Our target is a phage protein, with this sequence: MAGKKTETSEATEETKAVAVATGGGGAVATTEVPDFMDLGSYDGAGFEGADAESYAIPFIQVLQKMSPQVDEDDPKYIEGAKAGMFLNTVTGKVYDGKTGLLIIPAAYRREFIRWAGREAEGGFKGAISVEDFKEMMKDPTKVKEVEGRLYAPNEDGSVSDKKSDYFADTRGHYVIVIDPDTGDFGQALISLSSSQIKASKKLMTALSQKKVQTPQGLRTPPTFANLVRMTTVGMSNDKGSWSGVQFELEGLVKNPDHFKAAADLYKSFVGGEVKVDYSKQEQPRSDAGGVGDATEAEEF

We start from this 71-residue minibinder: MTVEELKQIFKQMFLPQRNMTEDEVDELVDLAVDYVRTGSAESRRKLRIAVILYDIDSDELRYMLKGAREL

The two are predicted to dock like this:
Amino acid sequence: MAGKKTETSEATEETKAVAVATGGGGAVATTEVPDFMDLGSYDGAGFEGADAESYAIPFIQVLQKMSPQVDEDDPKYIEGAKAGMFLNTVTGKVYDGKTGLLIIPAAYRREFIRWAGREAEGGFKGAISVEDFKEMMKDPTKVKEVEGRLYAPNEDGSVSDKKSDYFADTRGHYVIVIDPDTGDFGQALISLSSSQIKASKKLMTALSQKKVQTPQGLRTPPTFANLVRMTTVGMSNDKGSWSGVQFELEGLVKNPDHFKAAADLYKSFVGGEVKVDYSKQEQPRSDAGGVGDATEAEEF
Amino acid sequence: MTVEELKQIFKQMFLPQRNMTEDEVDELVDLAVDYVRTGSAESRRKLRIAVILYDIDSDELRYMLKGAREL
Repeated sequence: MAGKKTETSEATEETKAVAVATGGGGAVATTEVPDFMDLGSYDGAGFEGADAESYAIPFIQVLQKMSPQVDEDDPKYIEGAKAGMFLNTVTGKVYDGKTGLLIIPAAYRREFIRWAGREAEGGFKGAISVEDFKEMMKDPTKVKEVEGRLYAPNEDGSVSDKKSDYFADTRGHYVIVIDPDTGDFGQALISLSSSQIKASKKLMTALSQKKVQTPQGLRTPPTFANLVRMTTVGMSNDKGSWSGVQFELEGLVKNPDHFKAAADLYKSFVGGEVKVDYSKQEQPRSDAGGVGDATEAEEF
Repeated sequence: MTVEELKQIFKQMFLPQRNMTEDEVDELVDLAVDYVRTGSAESRRKLRIAVILYDIDSDELRYMLKGAREL
């Protein structure tokens, strides 16, 4: 029974979720490490007590025209950041949206995120499972729908579009991201809501329909067998314009370290071990194009 | 046609393609029928929220409402 794993020669890859400071291979310009550091003697030192709960998974977000990171007058401004680029919220690194990022989808979760109203204080107020949200919507004092949008009504039953708490149907994609500059890879969360839900559904459909030929016939592989390119593209409708995501399947993962990282992320996700700091998730600012298609049916 | 026949149509349509249970499909169809029969503000509210929850597109909803009207 082969099943012979080739993991023996990769003993150097047991770094935690923390990004590796040095790249591998001869392509990376050697960082001048002071002689006194003797990095070989301290391999992995300082991380012995850390586990998945010690590190929150970073978000990859799409920068928009109104994102604070593209506004040079904002304290959060990042030089060179423009609408349509990707941002890693932990490292602050930005990436070109046209060339995009290679990702490996490892897990998926749909949640309803409760946000303070856009003109109110408070930001993130909770992540609600689909199951719990279904129960909440039975009570009209907890959830009210207005023009395809979901609100927590005020005590008098009214809804203020700008001040009432609202619920964002949010599609969370847990992925391995491959850094195009260094080749390093790590875990990330891509949260898609509103106008981006269509892209999320298209990705999940494409993954579910992917077939690979085996001796037993055509089979759909796990999501983390797939290498996916994520790009941004300008989108618009009568209510405005924004940068949207696109996904294109680029075949099967060929690097076994990438596959293992994605499979491990899947296992951590199933085990409930992935920590998400929702305060790092960008609050949706625009609903252009993102409301449910069916709520516009005239017969309704 | 009967309500049970309508429910079977939508089970055949939704169960292979969606992460929905038979009970959830039954509930969705019941909401559509209630909306068609009563037209009340409450029946409309319940249906609109369910449409969002289950990701029902406008073509699917029109087909369901058409079926409910023909009961």

The structures and binding effects that follow may be plausible, but all are computed and none is measured.

The first trial makes three mutations in the binder, L47F/I52T/R69Y. L47 rests against the target's F300, I52 lies on the target's G148 and L150 with a backbone hydrogen bond to R110, and R69 has no lasting partner. Predicted affinity for this variant goes down. The binder no longer settles into a convincing position, so we have no new contacts to read. Threonine may offer too little hydrophobic surface at 52, but we cannot separate the three mutations. The starting design remains the incumbent, our best so far.

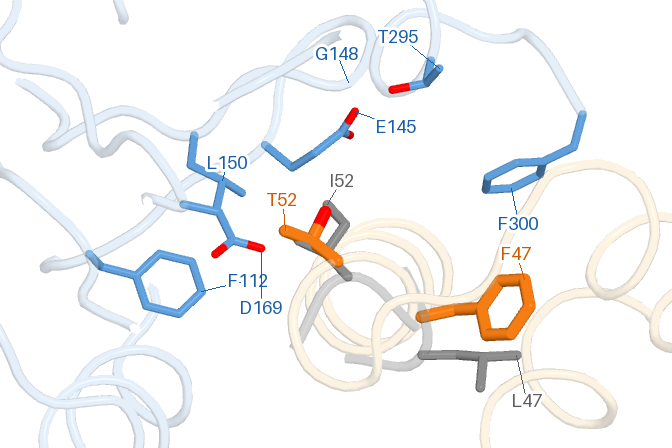
I52T and L47F near the target's G148, L150 and F300, with old side chains in gray, new ones in orange and target residues in blue. Each close-up shows one of several predicted models, with close polar atoms joined by dashes; the discussion ignores those that don't recur across predictions.

Next comes D55P/D57E/S58R. The binder's D55 forms salt bridges with the target's R171 and K201, despite sitting near the like-charged D169. D57 grazes the target's D293 and A294, and the backbone of S58 hydrogen-bonds to D293. With these mutations in place, the binder is expected to bind worse, and its placement is again uncertain. Proline cannot form salt bridges and restricts the loop, which makes it a reasonable suspect, though an unconfirmed one.

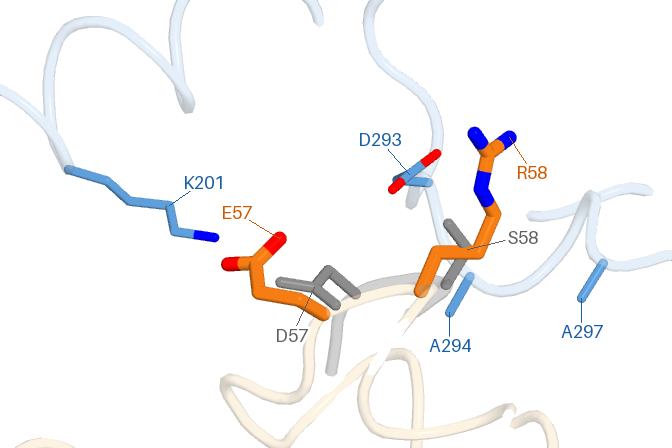
S58R and D57E, with the variant laid onto the earlier design's pose, near the target's K201, D293, A294 and A297.

Now take R48D, in the binder's third helix. The arginine lies against the target's E145 and F300 and forms a salt bridge with E145. What R48D does, basically, is leave predicted binding as it was. The aspartate still touches E145, now acid against acid, while the binder's L65 picks up F300. That new packing may compensate, but this salt bridge seems dispensable. We keep the incumbent.

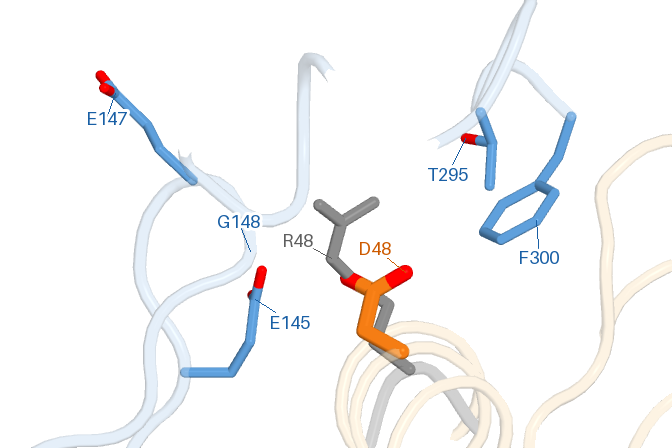
R48D beside the target's E145, E147 and F300.

In the fourth helix we try L61F, where the leucine touches the target's A294 and F300. Checked in silico, it looks like a wash. Phenylalanine meets the same two residues, so its extra bulk apparently finds nothing more to hold, and we leave it behind.

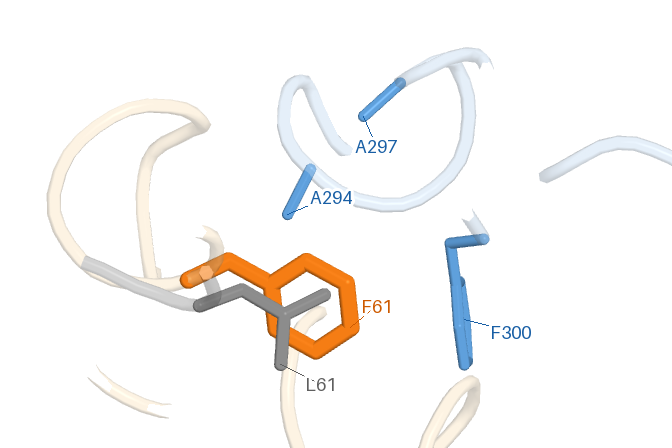
L61F with the target's A294, A297 and F300.

Y54V/L61A/R62N replaces that same leucine and two binder residues that only brush the target, Y54 at K134 and R62 at A297 and E299. With all three, the modelled complex holds about as well as before. V54 has no steady partner, A61 keeps only F300, and N62 grazes E299 and F300. Elsewhere, the binder's I52 gains F112 and loses G148. Position 61 seems tolerant of size, and the incumbent stands.

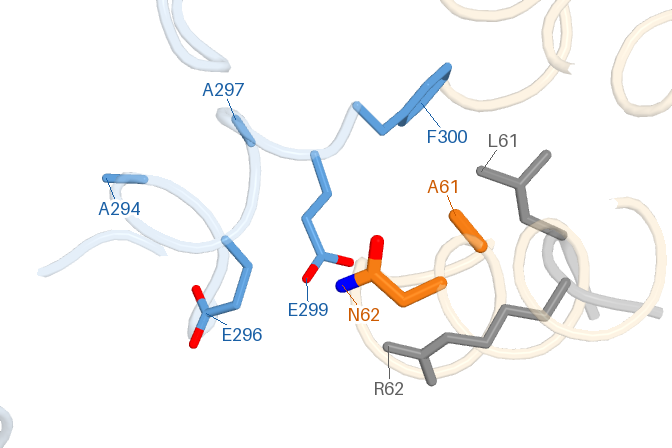
L61A and R62N near the target's A294, E299 and F300.

That brings us to R45E. The binder's arginine hydrogen-bonds to the backbone of the target's M137 and leans on P140. Predicted affinity for the R45E variant goes up. The glutamate bonds to the target's backbone at E145 instead, and a shorter polar side chain may simply fit this spot better. The salt bridge from the binder's E27 to the target's K134 disappears, as it does in the previous three trials, so it appears expendable. R45E becomes the incumbent.

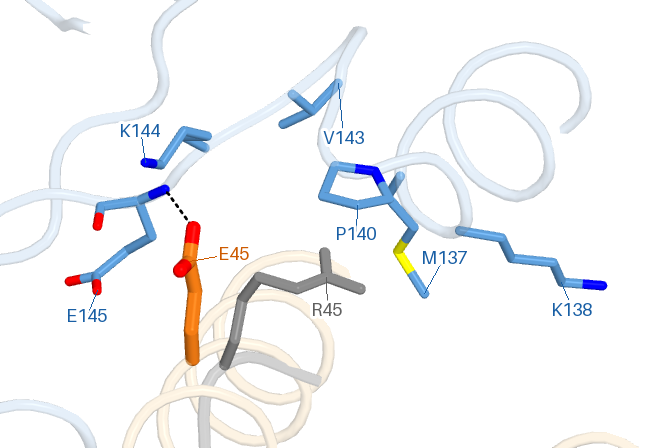
R45E among the target's M137, P140, K144 and E145.

On that background we try L47Y, replacing a leucine that touches the target's F300. With tyrosine in place, the binder is expected to bind about the same. Y47 makes no lasting contact, and the binder's Y35 loses a hydrogen bond to the target's E299 backbone. Perhaps F300 has enough other neighbours to cover the loss. We keep the leucine.

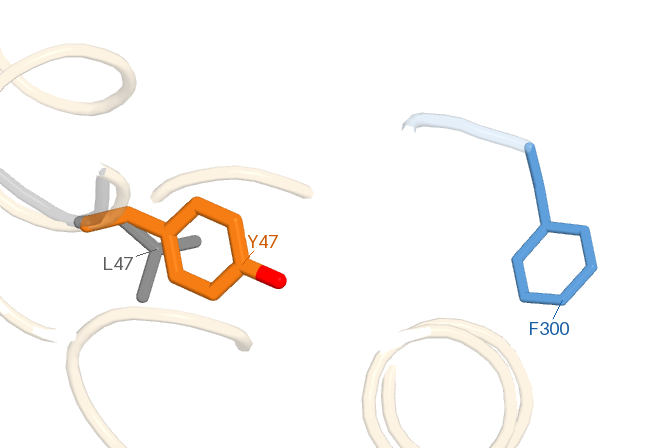
L47Y next to the target's F300.

R62K changes a binder residue that has no steady hold on the target in the incumbent. What it does, basically, is leave computed binding where it was. Lysine finds no partner either, as we might expect when the charge is conserved at the edge of an interface. The arginine stays.

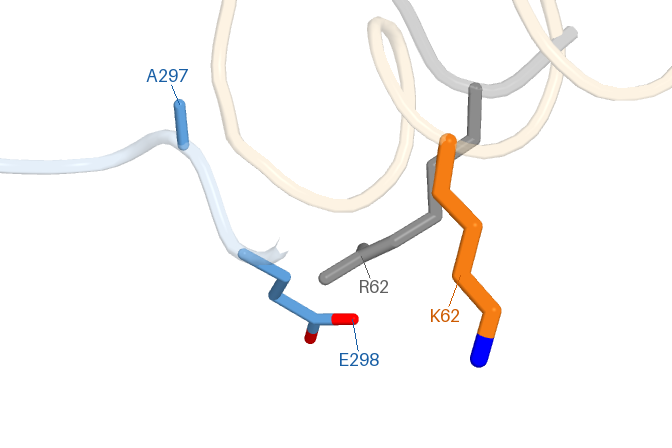
R62K near the target's A297 and E298.

Now consider E24Y/S58K. The binder's E24 lies against the target's K134 in a salt bridge, and S58 touches the target's D293. Checked in silico, the pair looks like a major downgrade, with no reliable bound arrangement. Tyrosine removes the charge that pairs with K134. Then again, both variants with a long, basic residue at 58 have fared poorly. Either mutation could be responsible, and we take neither.

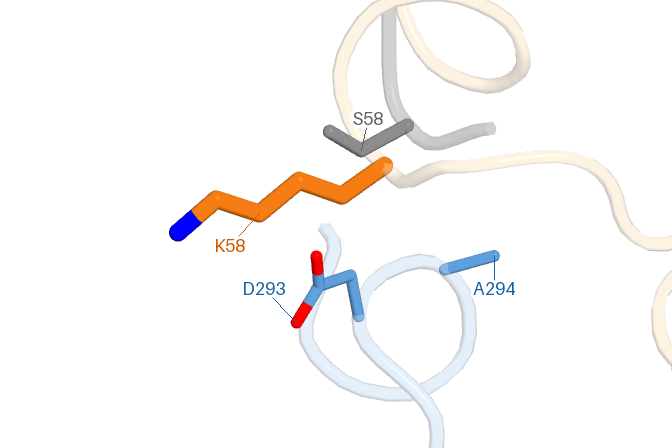
S58K near the target's D293 and A294.

S58N changes that serine beside D293 on its own. With it, the modelled complex stays about as strong as before. Asparagine touches the target's E298 and hydrogen-bonds to its backbone, while the binder's R44 and R48 gain salt bridges to E299, and R62 gains one to E298. This acidic end of the target may rearrange easily, trading contacts without net benefit. The incumbent is unchanged.

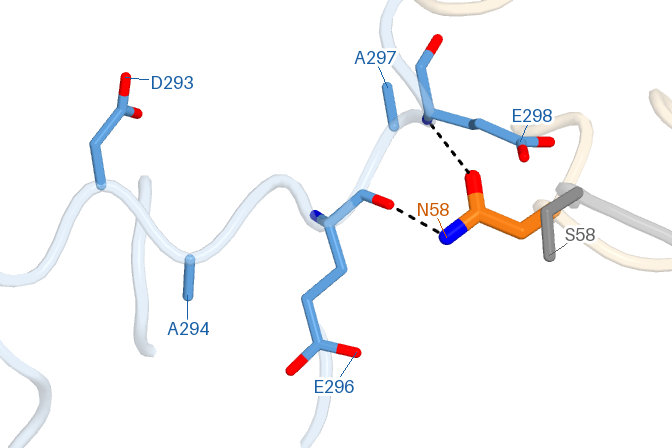
S58N along the target's D293, A294, E296, A297 and E298.

With I52M we return to the third helix, where the isoleucine touches the target's G148, L150 and T295 and its backbone bonds to R110. Predicted affinity for this variant stays about the same. Methionine keeps the backbone bond, G148 and L150, and exchanges T295 for E145. Either hydrophobic side chain seems to cover the patch adequately, so isoleucine stays.

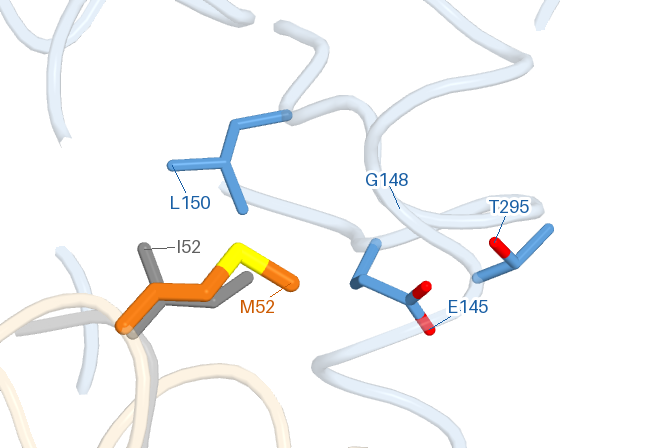
I52M against the target's E145, G148, L150 and T295.

E45S revisits the binder glutamate that hydrogen-bonds to the backbone of the target's E145. With serine in place, the binder is predicted to bind better. S45 also hydrogen-bonds to E145, and the binder's R48 gains a bond to the F300 backbone. Arginine, glutamate and serine fare progressively better here, which suggests a preference for something small and polar. Removing a negative charge near E145 may help too. This is our new incumbent.

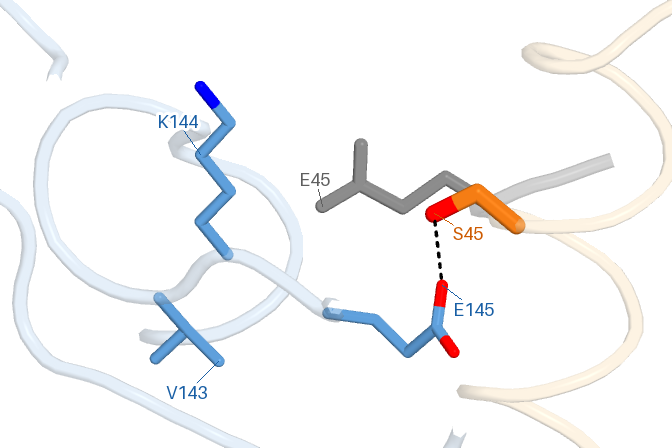
E45S beside the target's V143, K144 and E145.

Next is I49M/R62Q. The binder's I49 sits on the target's M137 and E145, while R62 just skims A297. What this pair does, basically, is boost predicted binding. M49 keeps both contacts and reaches L150, Q62 has no steady partner, and the binder's D57 gains a salt bridge to the target's K201. Methionine's flexible reach into a hydrophobic patch is an appealing explanation, but it is never tested alone. We carry both mutations forward.

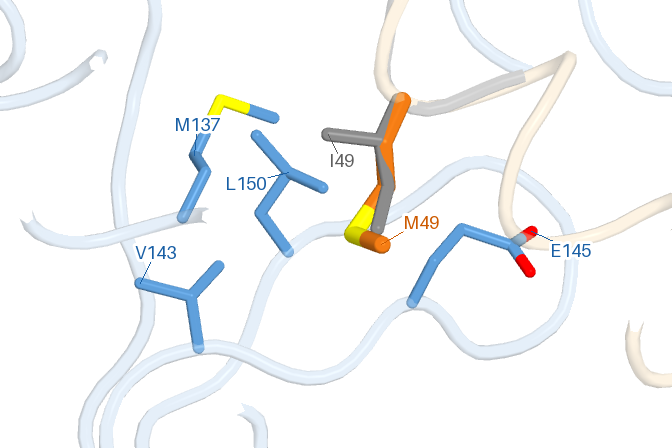
I49M with the target's M137, V143, E145 and L150.

Then we have L53R. This binder leucine nestles against the target's K134 and M137, and its backbone hydrogen-bonds to R110. Checked in silico, it looks like a severe downgrade, and the binder loses any well-defined placement. Arginine probably forces a charge into a spot suited to a hydrocarbon, close to the already positive R110 and K134. We keep L53.

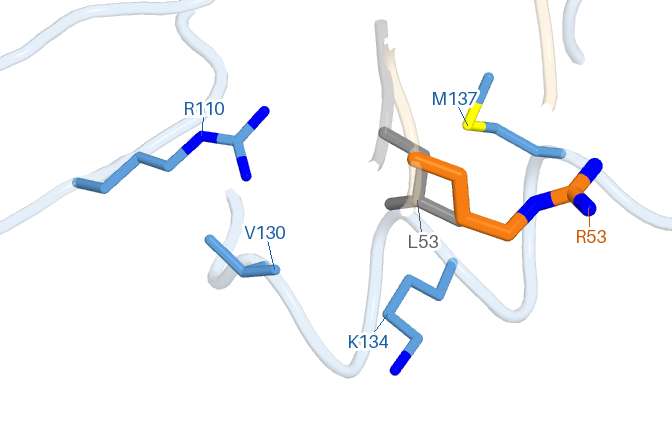
L53R among the target's R110, V130, K134 and M137.

Now R18K/E24D/R44Q. The binder's R18 has no regular contact, E24 forms its salt bridge with the target's K134, and R44 lies against F300. Owing to these mutations, the modelled complex strengthens. K18 stays free, D24 preserves the salt bridge, and Q44 keeps the packing while adding a hydrogen bond to the F300 backbone. That bond may contribute, though the credit belongs to the set, and we adopt all three.

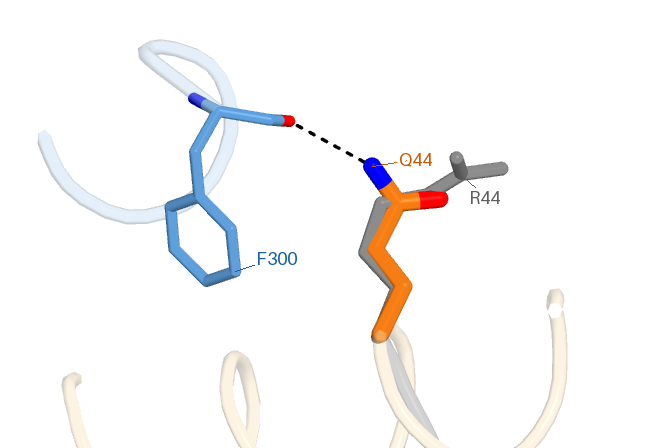
R44Q against the target's F300.

That gives us the best design overall, carrying R18K/E24D/R44Q/R45S/I49M/R62Q, with a confidently modelled interface and far better predicted binding than the start: MTVEELKQIFKQMFLPQKNMTEDDVDELVDLAVDYVRTGSAESQSKLRMAVILYDIDSDELQYMLKGAREL

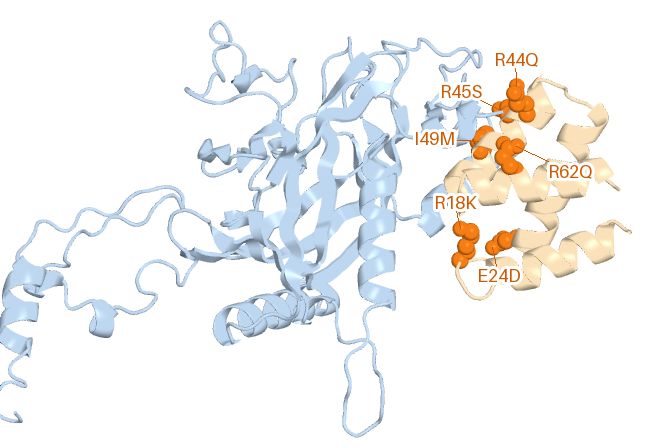
The whole final complex, with the target in pale blue, the binder in pale orange and side chains that differ from the start as orange spheres.

So what does this target want? The predictions favor a binder whose third helix lays hydrophobic side chains at 49, 52 and 53 over the target's F112, M137, V143 and L150, with backbone hydrogen bonds from 52 and 53 to R110. They favor a small polar residue at 45, facing E145. The best design also keeps acids at 24, for K134, and at 55, for R171 and K201, although neither is tested alone. It surrounds the target's F300 with Y35, Q44, L47, R48, V51 and L61, among which 47, 48 and 61 tolerate substitution.

The clearest thing to avoid is arginine at 53. Threonine at 52, proline at 55, tyrosine at 24 and long basic residues at 58 deserve caution, though each appears only alongside other mutations. And extra salt bridges to the target's acidic tail bring no predicted gain here.